The target is a Uma2 family endonuclease from Microcystis aeruginosa. Its site combines helix, strand and loop residues into an aromatic, largely nonpolar patch bordered by charges.

Target sequence: MSPMGTRHASIVDRLIQLLYQKLGQKIILRVQNPLRLNNNSQPEPDLSLLIPRSDFYVAAHPCPQDIYLIIEVSDSTFDYDRYTEISLYAEANIEEVWIVNREEECLEVYRHPLHDSYQAIQKYYRGESIFIESFPEIELTLMAIIREGLCGDAGSPP

Starting minibinder, 86 residues: MSREEVLAKLEELRARIEALAARLDDLMNDPNASDNDAFRVFHQVMIFYRRYEKLRKENDAPDDEELKKEMKEMIKEYKEYQRRKR

Predicted structure:
């Protein structure tokens, strides 16, 4: 229905800046461009952190083995479509998925896929620190990702 | 899979959804339960509901309007719970 809202876009842009600052050339950061999970699934997540390749994936879109982390910014809903997406990532063996939940002002972290779900699931809130599992030496603070006003000017999503 | 086997599996999944939803309700009303405990059970309910819907659609089985209504109410209650916890 509507294009990406300013709050959603702001979080994506802030993540781009933070991830390049912290990781630099250790990754290729793909922004809203396709991944190839299988023959019938080519999602375009807000961000995906990829293994660096000299061809920048010109030969083919990244497949699950190429992906360190998928990040999605959630505008507001816990619905069937969201959990279908999570299950598809798990079935494709995507090792780590983050959902920036704007409505709840939290980060949902999904790790260790098994079948159609994840075995390690944890929410984090502002003031907490986390790691990307593939880069445990690099600590990220959620204050840099989730700020009041960026997730909702009145404290709730639009 | 035969029609009988599909319906038996759907009933099994529905029973699991109802058990998990009851567990979620207990956690949401327990002042000592952590928010992450409720979140993990909520996630389990949603995954089993996805499994139910996938099996139903793949086998052209009829909609379960009562289950759909229950799921909408559970999601609404969980969102309310999250607001209280913040």

All structures and outcomes here are computed predictions, untested by experiment.

The binder's second helix lies across the site, setting F39, F42, H43 and M46 against a surface that includes target F78, Y83, Y110 and I121. At one end, binder D35 pairs with target K123; at the other, binder R50, R51 and K54 meet the acidic edge formed by target E91 and D116. The third helix and tail reach target F78, E103 and E104. This design is the first baseline, and each candidate is built on and compared with the baseline current at the time.

## Candidate 1

With R40->Y, H43->M, R50->Q and I75->R, the modelled interface deteriorates. Y40 lacks the arginine's hydrogen bonds to target Q122 and the I121 backbone, and M43 keeps only target Y83 and Y110 among the histidine's partners. Neutral Q50 gives up the salt bridges to target E91 and D116. New hydrogen bonds, including R75 to target Y80, apparently do not compensate.

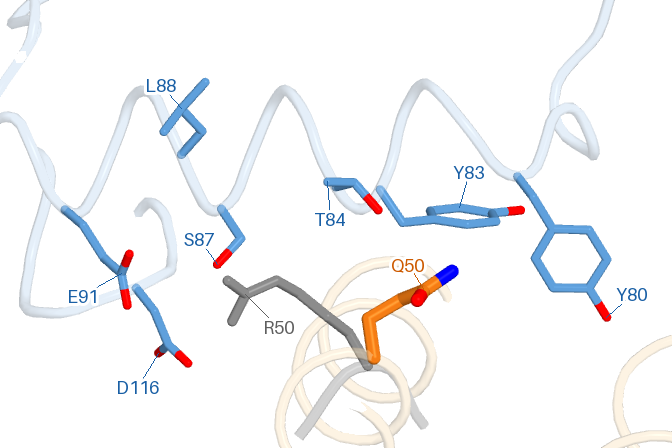
R50->Q, with the old side chain gray, the new one orange, and target residues including Y83, E91 and D116 blue. Only one of the repeated predictions is pictured each time, with dashes for its possible hydrogen bonds; the description keeps to bonds found in a majority of the models.

## Candidate 2

D35->M, I47->K, K54->F and I75->M make the modelled interaction much weaker. The binder cannot be placed reliably, so its new contacts are unknown. Nonpolar side chains cannot reproduce the salt bridges from D35 and K54 to target K123 and E91, which may contribute.

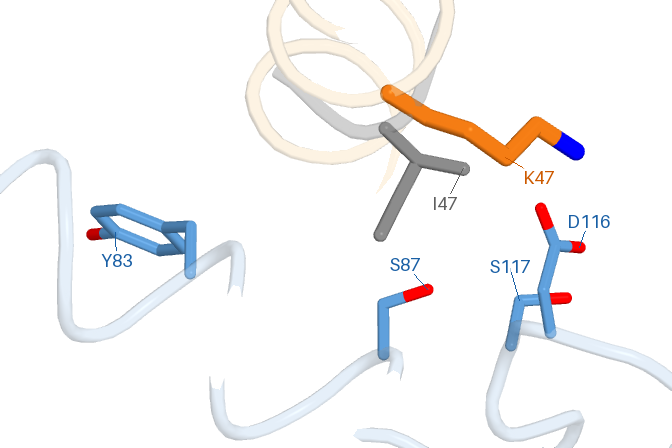
I47->K with target Y83, S87, D116 and S117.

## Candidate 3

The substitutions are F39->Y, F42->M, R50->K and Q82->E, and the modelled interface deteriorates sharply. No dependable arrangement of the chains emerges. In the baseline, F39 rests against target E108, I121 and K123, and F42 against target F78 and Y83, so even fairly conservative changes may together disturb a close fit.

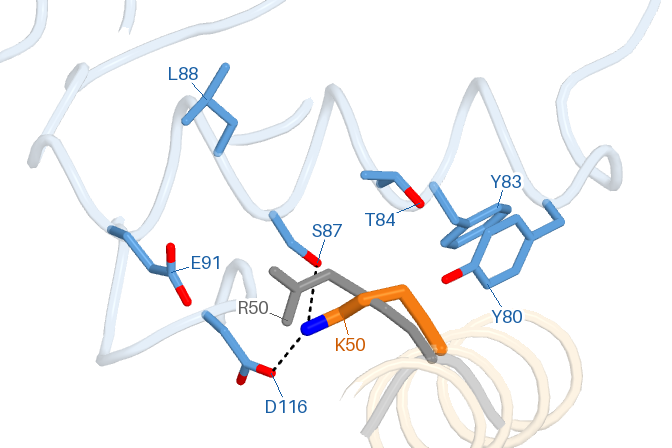
R50->K with target Y80, S87, E91 and D116.

## Candidate 4

Combining F39->E, R40->L, R51->K and Q82->K gives a far weaker modelled interaction. The binder's position is uncertain. A carboxylate at position 39 would plausibly be repelled by target E108, and leucine cannot supply the side-chain hydrogen bonds of binder R40.

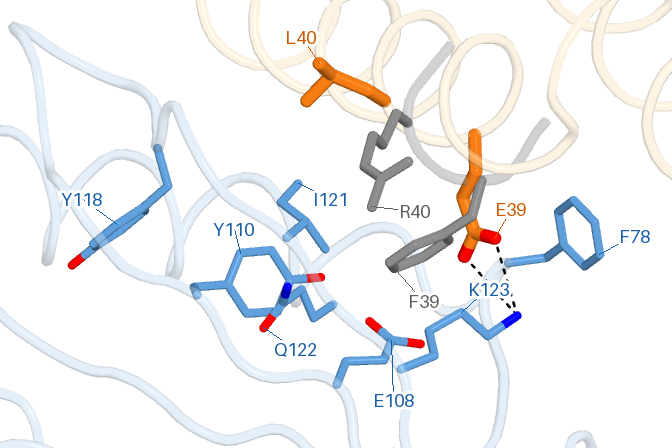
F39->E and R40->L with target E108, I121, Q122 and K123.

## Candidate 5

After R40->V, M46->G, R50->H and Q82->E, the modelled interaction gets weaker. V40 only grazes target I121, and G46 nearly loses target Y83; glycine also tends to destabilize helices. H50 hydrogen-bonds to target T84 but drops the arginine's salt bridges. E82 takes over target K123 from binder D35, while sitting near the like charge of target E104.

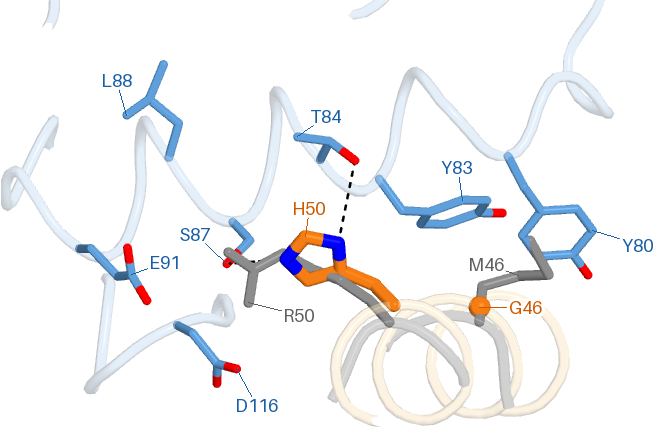
R50->H and M46->G with target Y80, Y83, T84 and S87.

## Candidate 6

This candidate carries F42->D, Q44->N, V45->L and R50->Y, and its modelled interface deteriorates. D42 surrenders most of the packing against target F78 and Y83, while Y50 leans on target T84 without the former salt bridges. Binder positions 44 and 45 make no consistent target contact before or after, so the other substitutions are likelier causes.

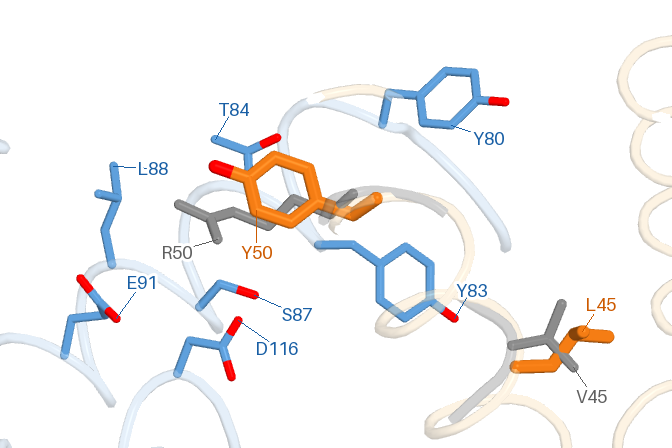
R50->Y and V45->L with target Y80, T84, E91 and D116.

## Candidate 7

N36->L and I47->F weaken the modelled interaction greatly, leaving no trustworthy placement. Leucine cannot make the hydrogen bond from binder N36 to the backbone of target K123. A rigid ring may also fit poorly where I47 met target S117, but the effects cannot be separated.

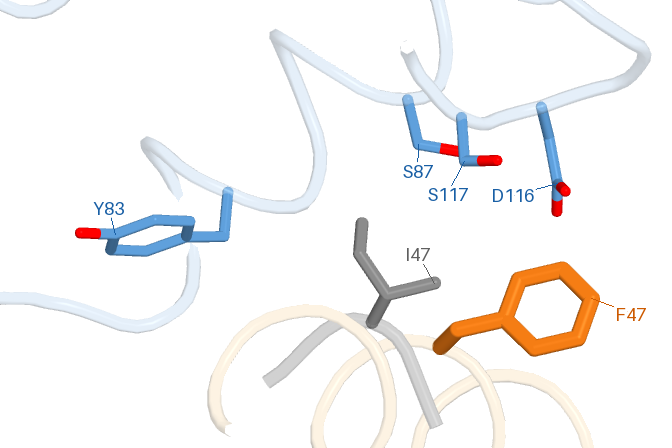
I47->F with target Y83, S87, D116 and S117.

## Candidate 8

With F39->M and Q82->L, the modelled interface deteriorates severely. The new contacts cannot be read with confidence. Methionine removes the flat ring lying against target I121 and K123, and leucine replaces a polar group beside target E104; either could be costly.

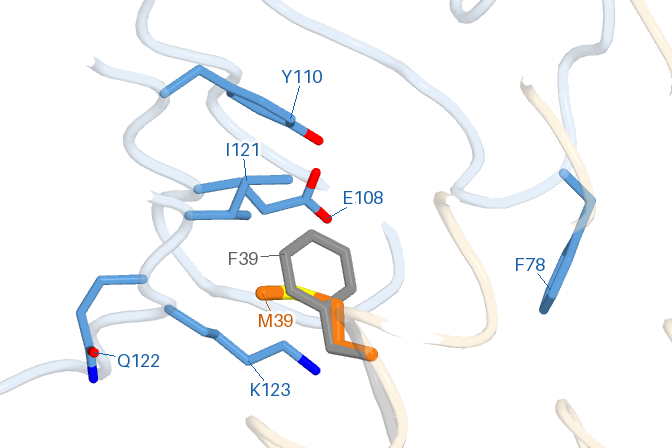
F39->M with target E108, Y110, I121 and K123.

## Candidate 9

N36->Q together with Q82->K leaves the modelled interaction much weaker. Q36 preserves the backbone hydrogen bond to target K123, and K82 gains a salt bridge to target E104 and a hydrogen bond to target Y125. However, K82 also approaches the positive charge of target K123, and binder H43 loses its bond to target S117. These mixed changes do not explain so large a decline.

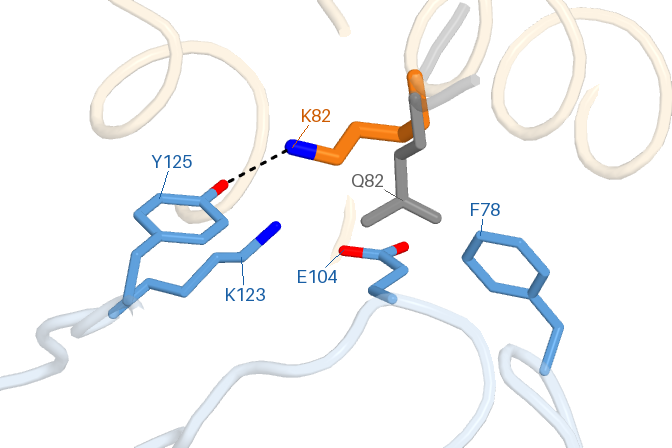
Q82->K with target F78, E104, K123 and Y125.

## Candidate 10

The substitutions are L13->I, E18->L, H43->F and I47->M, and the modelled interface improves. F43 retains the histidine's packing with target Y83, I86, Y110 and I121 while giving up the hydrogen bond to target S117. A nonpolar ring probably suits these surroundings better. Where I47 touched target S117, the longer, flexible M47 reaches target Y83, S87 and D116.

The gain comes despite lost salt bridges from binder D35 and R83 to target K123 and E103. Binder positions 13 and 18, in the first helix, have no persistent target contact, so 43 and 47 are the likelier contributors, though neither is isolated. All four substitutions enter the baseline.

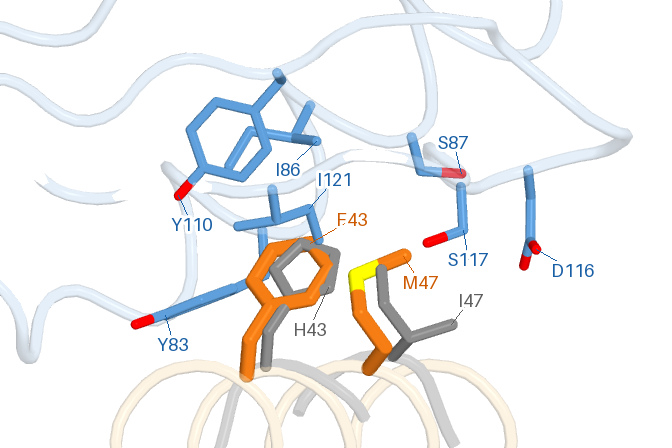
H43->F and I47->M with target Y83, I86, Y110, D116 and I121.

## Candidate 11

M47->T and Y49->L make the modelled interaction weaker. The short threonine no longer reaches target Y83 or S87, and binder R50 loses contacts with the same residues. L49 sits more closely against target Y80 than the tyrosine did, and binder D35 regains its salt bridge, so lost reach at position 47 seems the likelier cause. The baseline remains candidate 10.

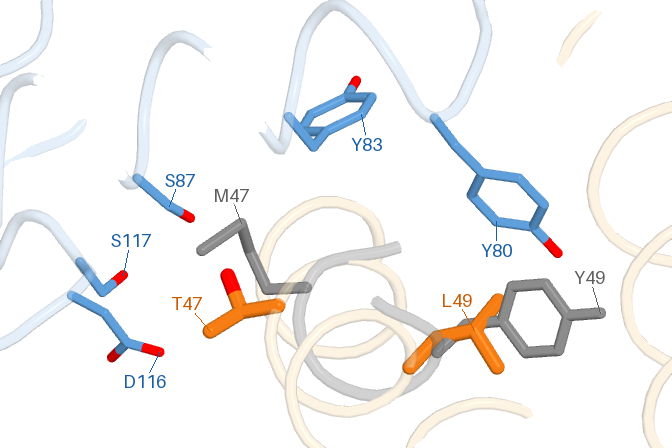
M47->T and Y49->L with target Y80, Y83, S87 and D116.

## Candidate 12

With F42->N and R50->H, the modelled interface improves. H50 gives up the salt bridge to target D116 and the hydrogen bond to target S87, but lies against target Y80 and Y83 and hydrogen-bonds to Y80. A compact polar ring seems well suited to these tyrosines. N42 largely withdraws from target T77 and F78, while binder F39 gains target F78 and Y110, perhaps using the vacated room. Binder D35 pairs with target K123 again.

R50->H also appears in candidate 5, with different partners and a weaker modelled interaction, so its value may depend on context. Both substitutions join the baseline.

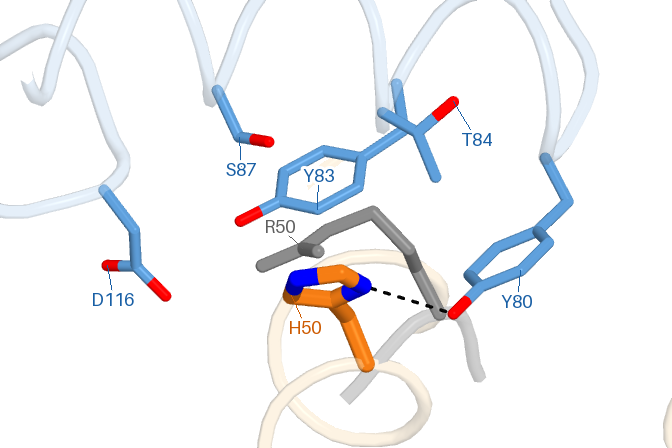
R50->H with target Y80, Y83, T84, S87 and D116.

## Candidate 13

F43->M, M46->Q, R51->L and Y78->V cause the modelled interface to deteriorate markedly. The binder shifts on the target. M43 loses the ring's contacts with target F78, I86, Y110 and S117, Q46 loses target Y80, and L51 cannot pair with target D116. V78 moves from target T77 to F78. As in candidate 1, methionine appears to fill the space at position 43 less well than a ring.

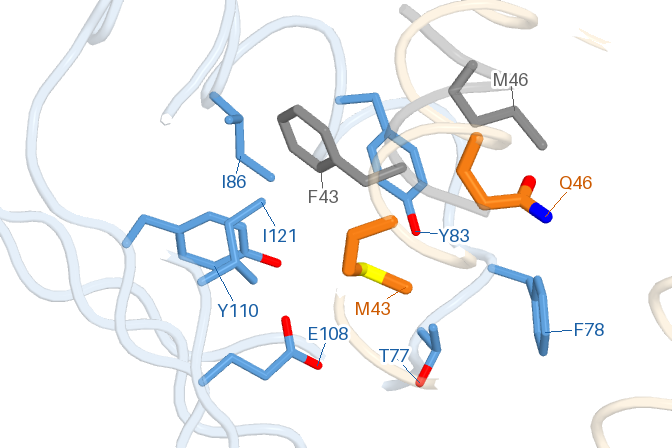
F43->M and M46->Q with target F78, Y83, I86, Y110 and I121.

## Candidate 14

After F39->E and M47->T, the modelled interaction gets far weaker, and the binder has no well-defined position. Baseline F39 touches target F78, E108, Y110, I121 and K123, probably a poor setting for a negative charge. T47 may again fall short of target Y83.

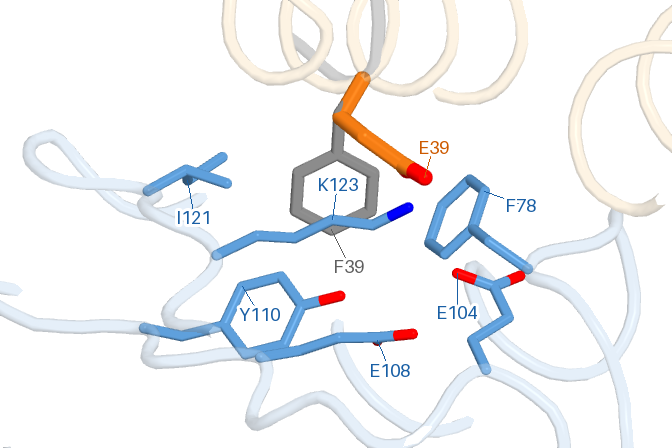
F39->E, laid onto the baseline's pose, with target F78, E108, Y110 and I121.

## Candidate 15

This candidate combines F39->Y, I75->V, Q82->N and R86->L, and the modelled interface deteriorates steeply. Y39 keeps the ring's neighbors and adds hydrogen bonds to target E108 and Y110, while position 75 still only brushes target D79. The shorter N82 bonds to target E104 but loses target T77 and K123, and L86 loses the salt bridge and backbone hydrogen bond to target E103. Those losses, or the cost of burying a hydroxyl, may outweigh the added bonds.

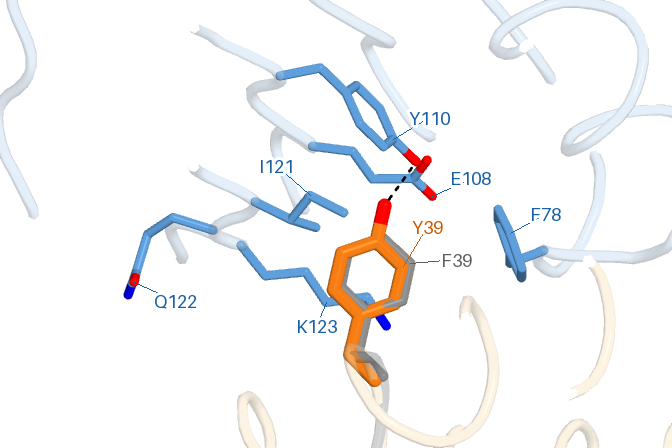
F39->Y with target F78, E108, Y110 and K123.

## Candidate 16

F39->W, M47->A, R51->N and I75->V yield a much weaker modelled interaction. W39 retains the phenylalanine's partners and adds target Q122, but binder D35 loses target K123, possibly because the larger ring disturbs it. A47 keeps only target Y83, and N51 forfeits the salt bridge, leaving target D116 largely unengaged. V75 remains peripheral.

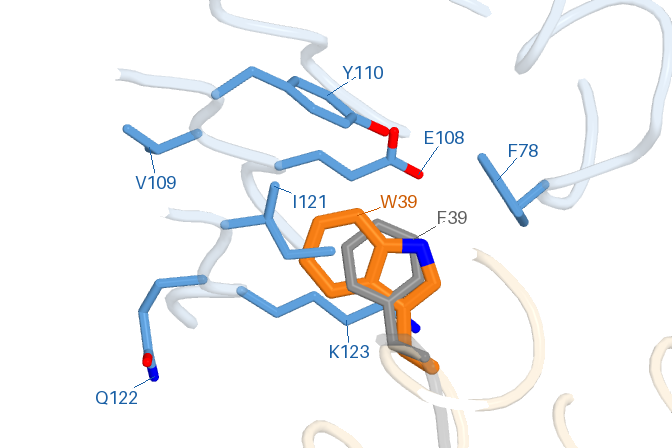
F39->W with target F78, Y110, I121, Q122 and K123.

## Candidate 17

With N36->K, F39->L, M46->Q and R51->F, the modelled interface deteriorates greatly. The complex is too uncertain to assign contacts. The substitutions remove the amide bonded to the target K123 backbone, the ring beside target Y110, the methionine against target Y83 and the charge paired with target D116, so no single cause stands out.

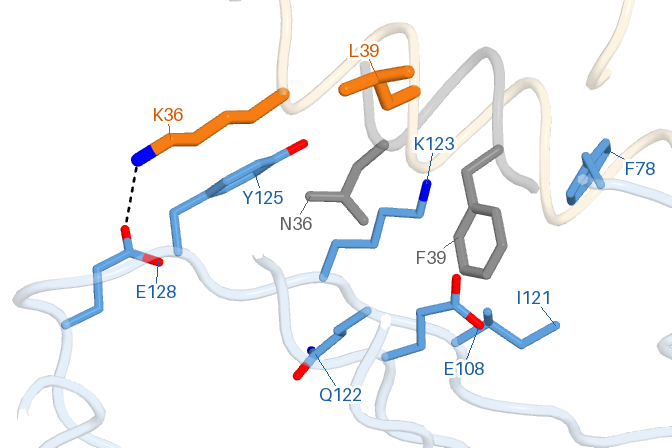
F39->L and N36->K with target F78, E108, I121, Q122 and K123.

## The resulting design

The best design is candidate 12, carrying L13->I, E18->L, F42->N, H43->F, I47->M and R50->H. Its modelled interface is far better than the starting one and is predicted with confidence.

Final sequence: MSREEVLAKLEEIRARILALAARLDDLMNDPNASDNDAFRVNFQVMMFYHRYEKLRKENDAPDDEELKKEMKEMIKEYKEYQRRKR

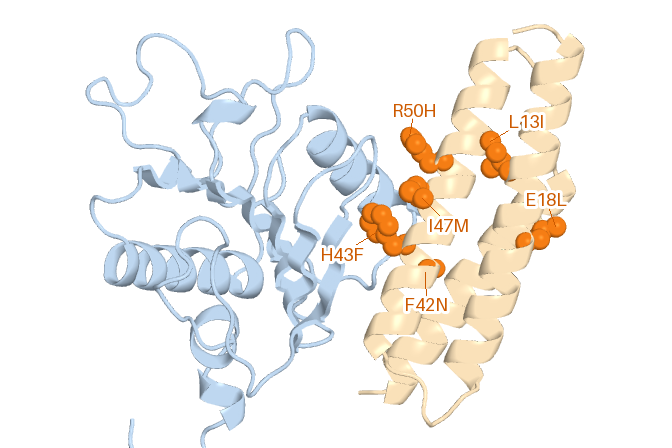
The whole final complex, with the target pale blue, the binder pale orange, and side chains that differ from the start as orange spheres.

## What the predictions favor

Because substitutions always come in groups, preferences at single positions are inferences. The predictions favor a nonpolar center on the second helix, with phenylalanines at binder positions 39 and 43 against target F78, Y110 and I121, and methionines at 46 and 47 against target Y83. Beside this center, a small neutral N42 works in combination with H50, whose ring meets target Y80.

Around the rim, they favor matched polar groups. Binder D35 pairs with target K123, binder N36 and R40 bond to the backbone of the target strand, and binder R51 pairs with target D116. Further along the binder, K79 pairs with target D79, neutral Q82 sits between target E104 and K123, and R86 engages target E103.

The predictions disfavor every candidate that replaces binder F39, even with another aromatic residue, and every one that changes N36, R40, M46, R51 or Q82. They also argue against methionine at 43, short side chains at 47, and exchanging the rim's hydrogen-bonding or charged groups for nonpolar ones.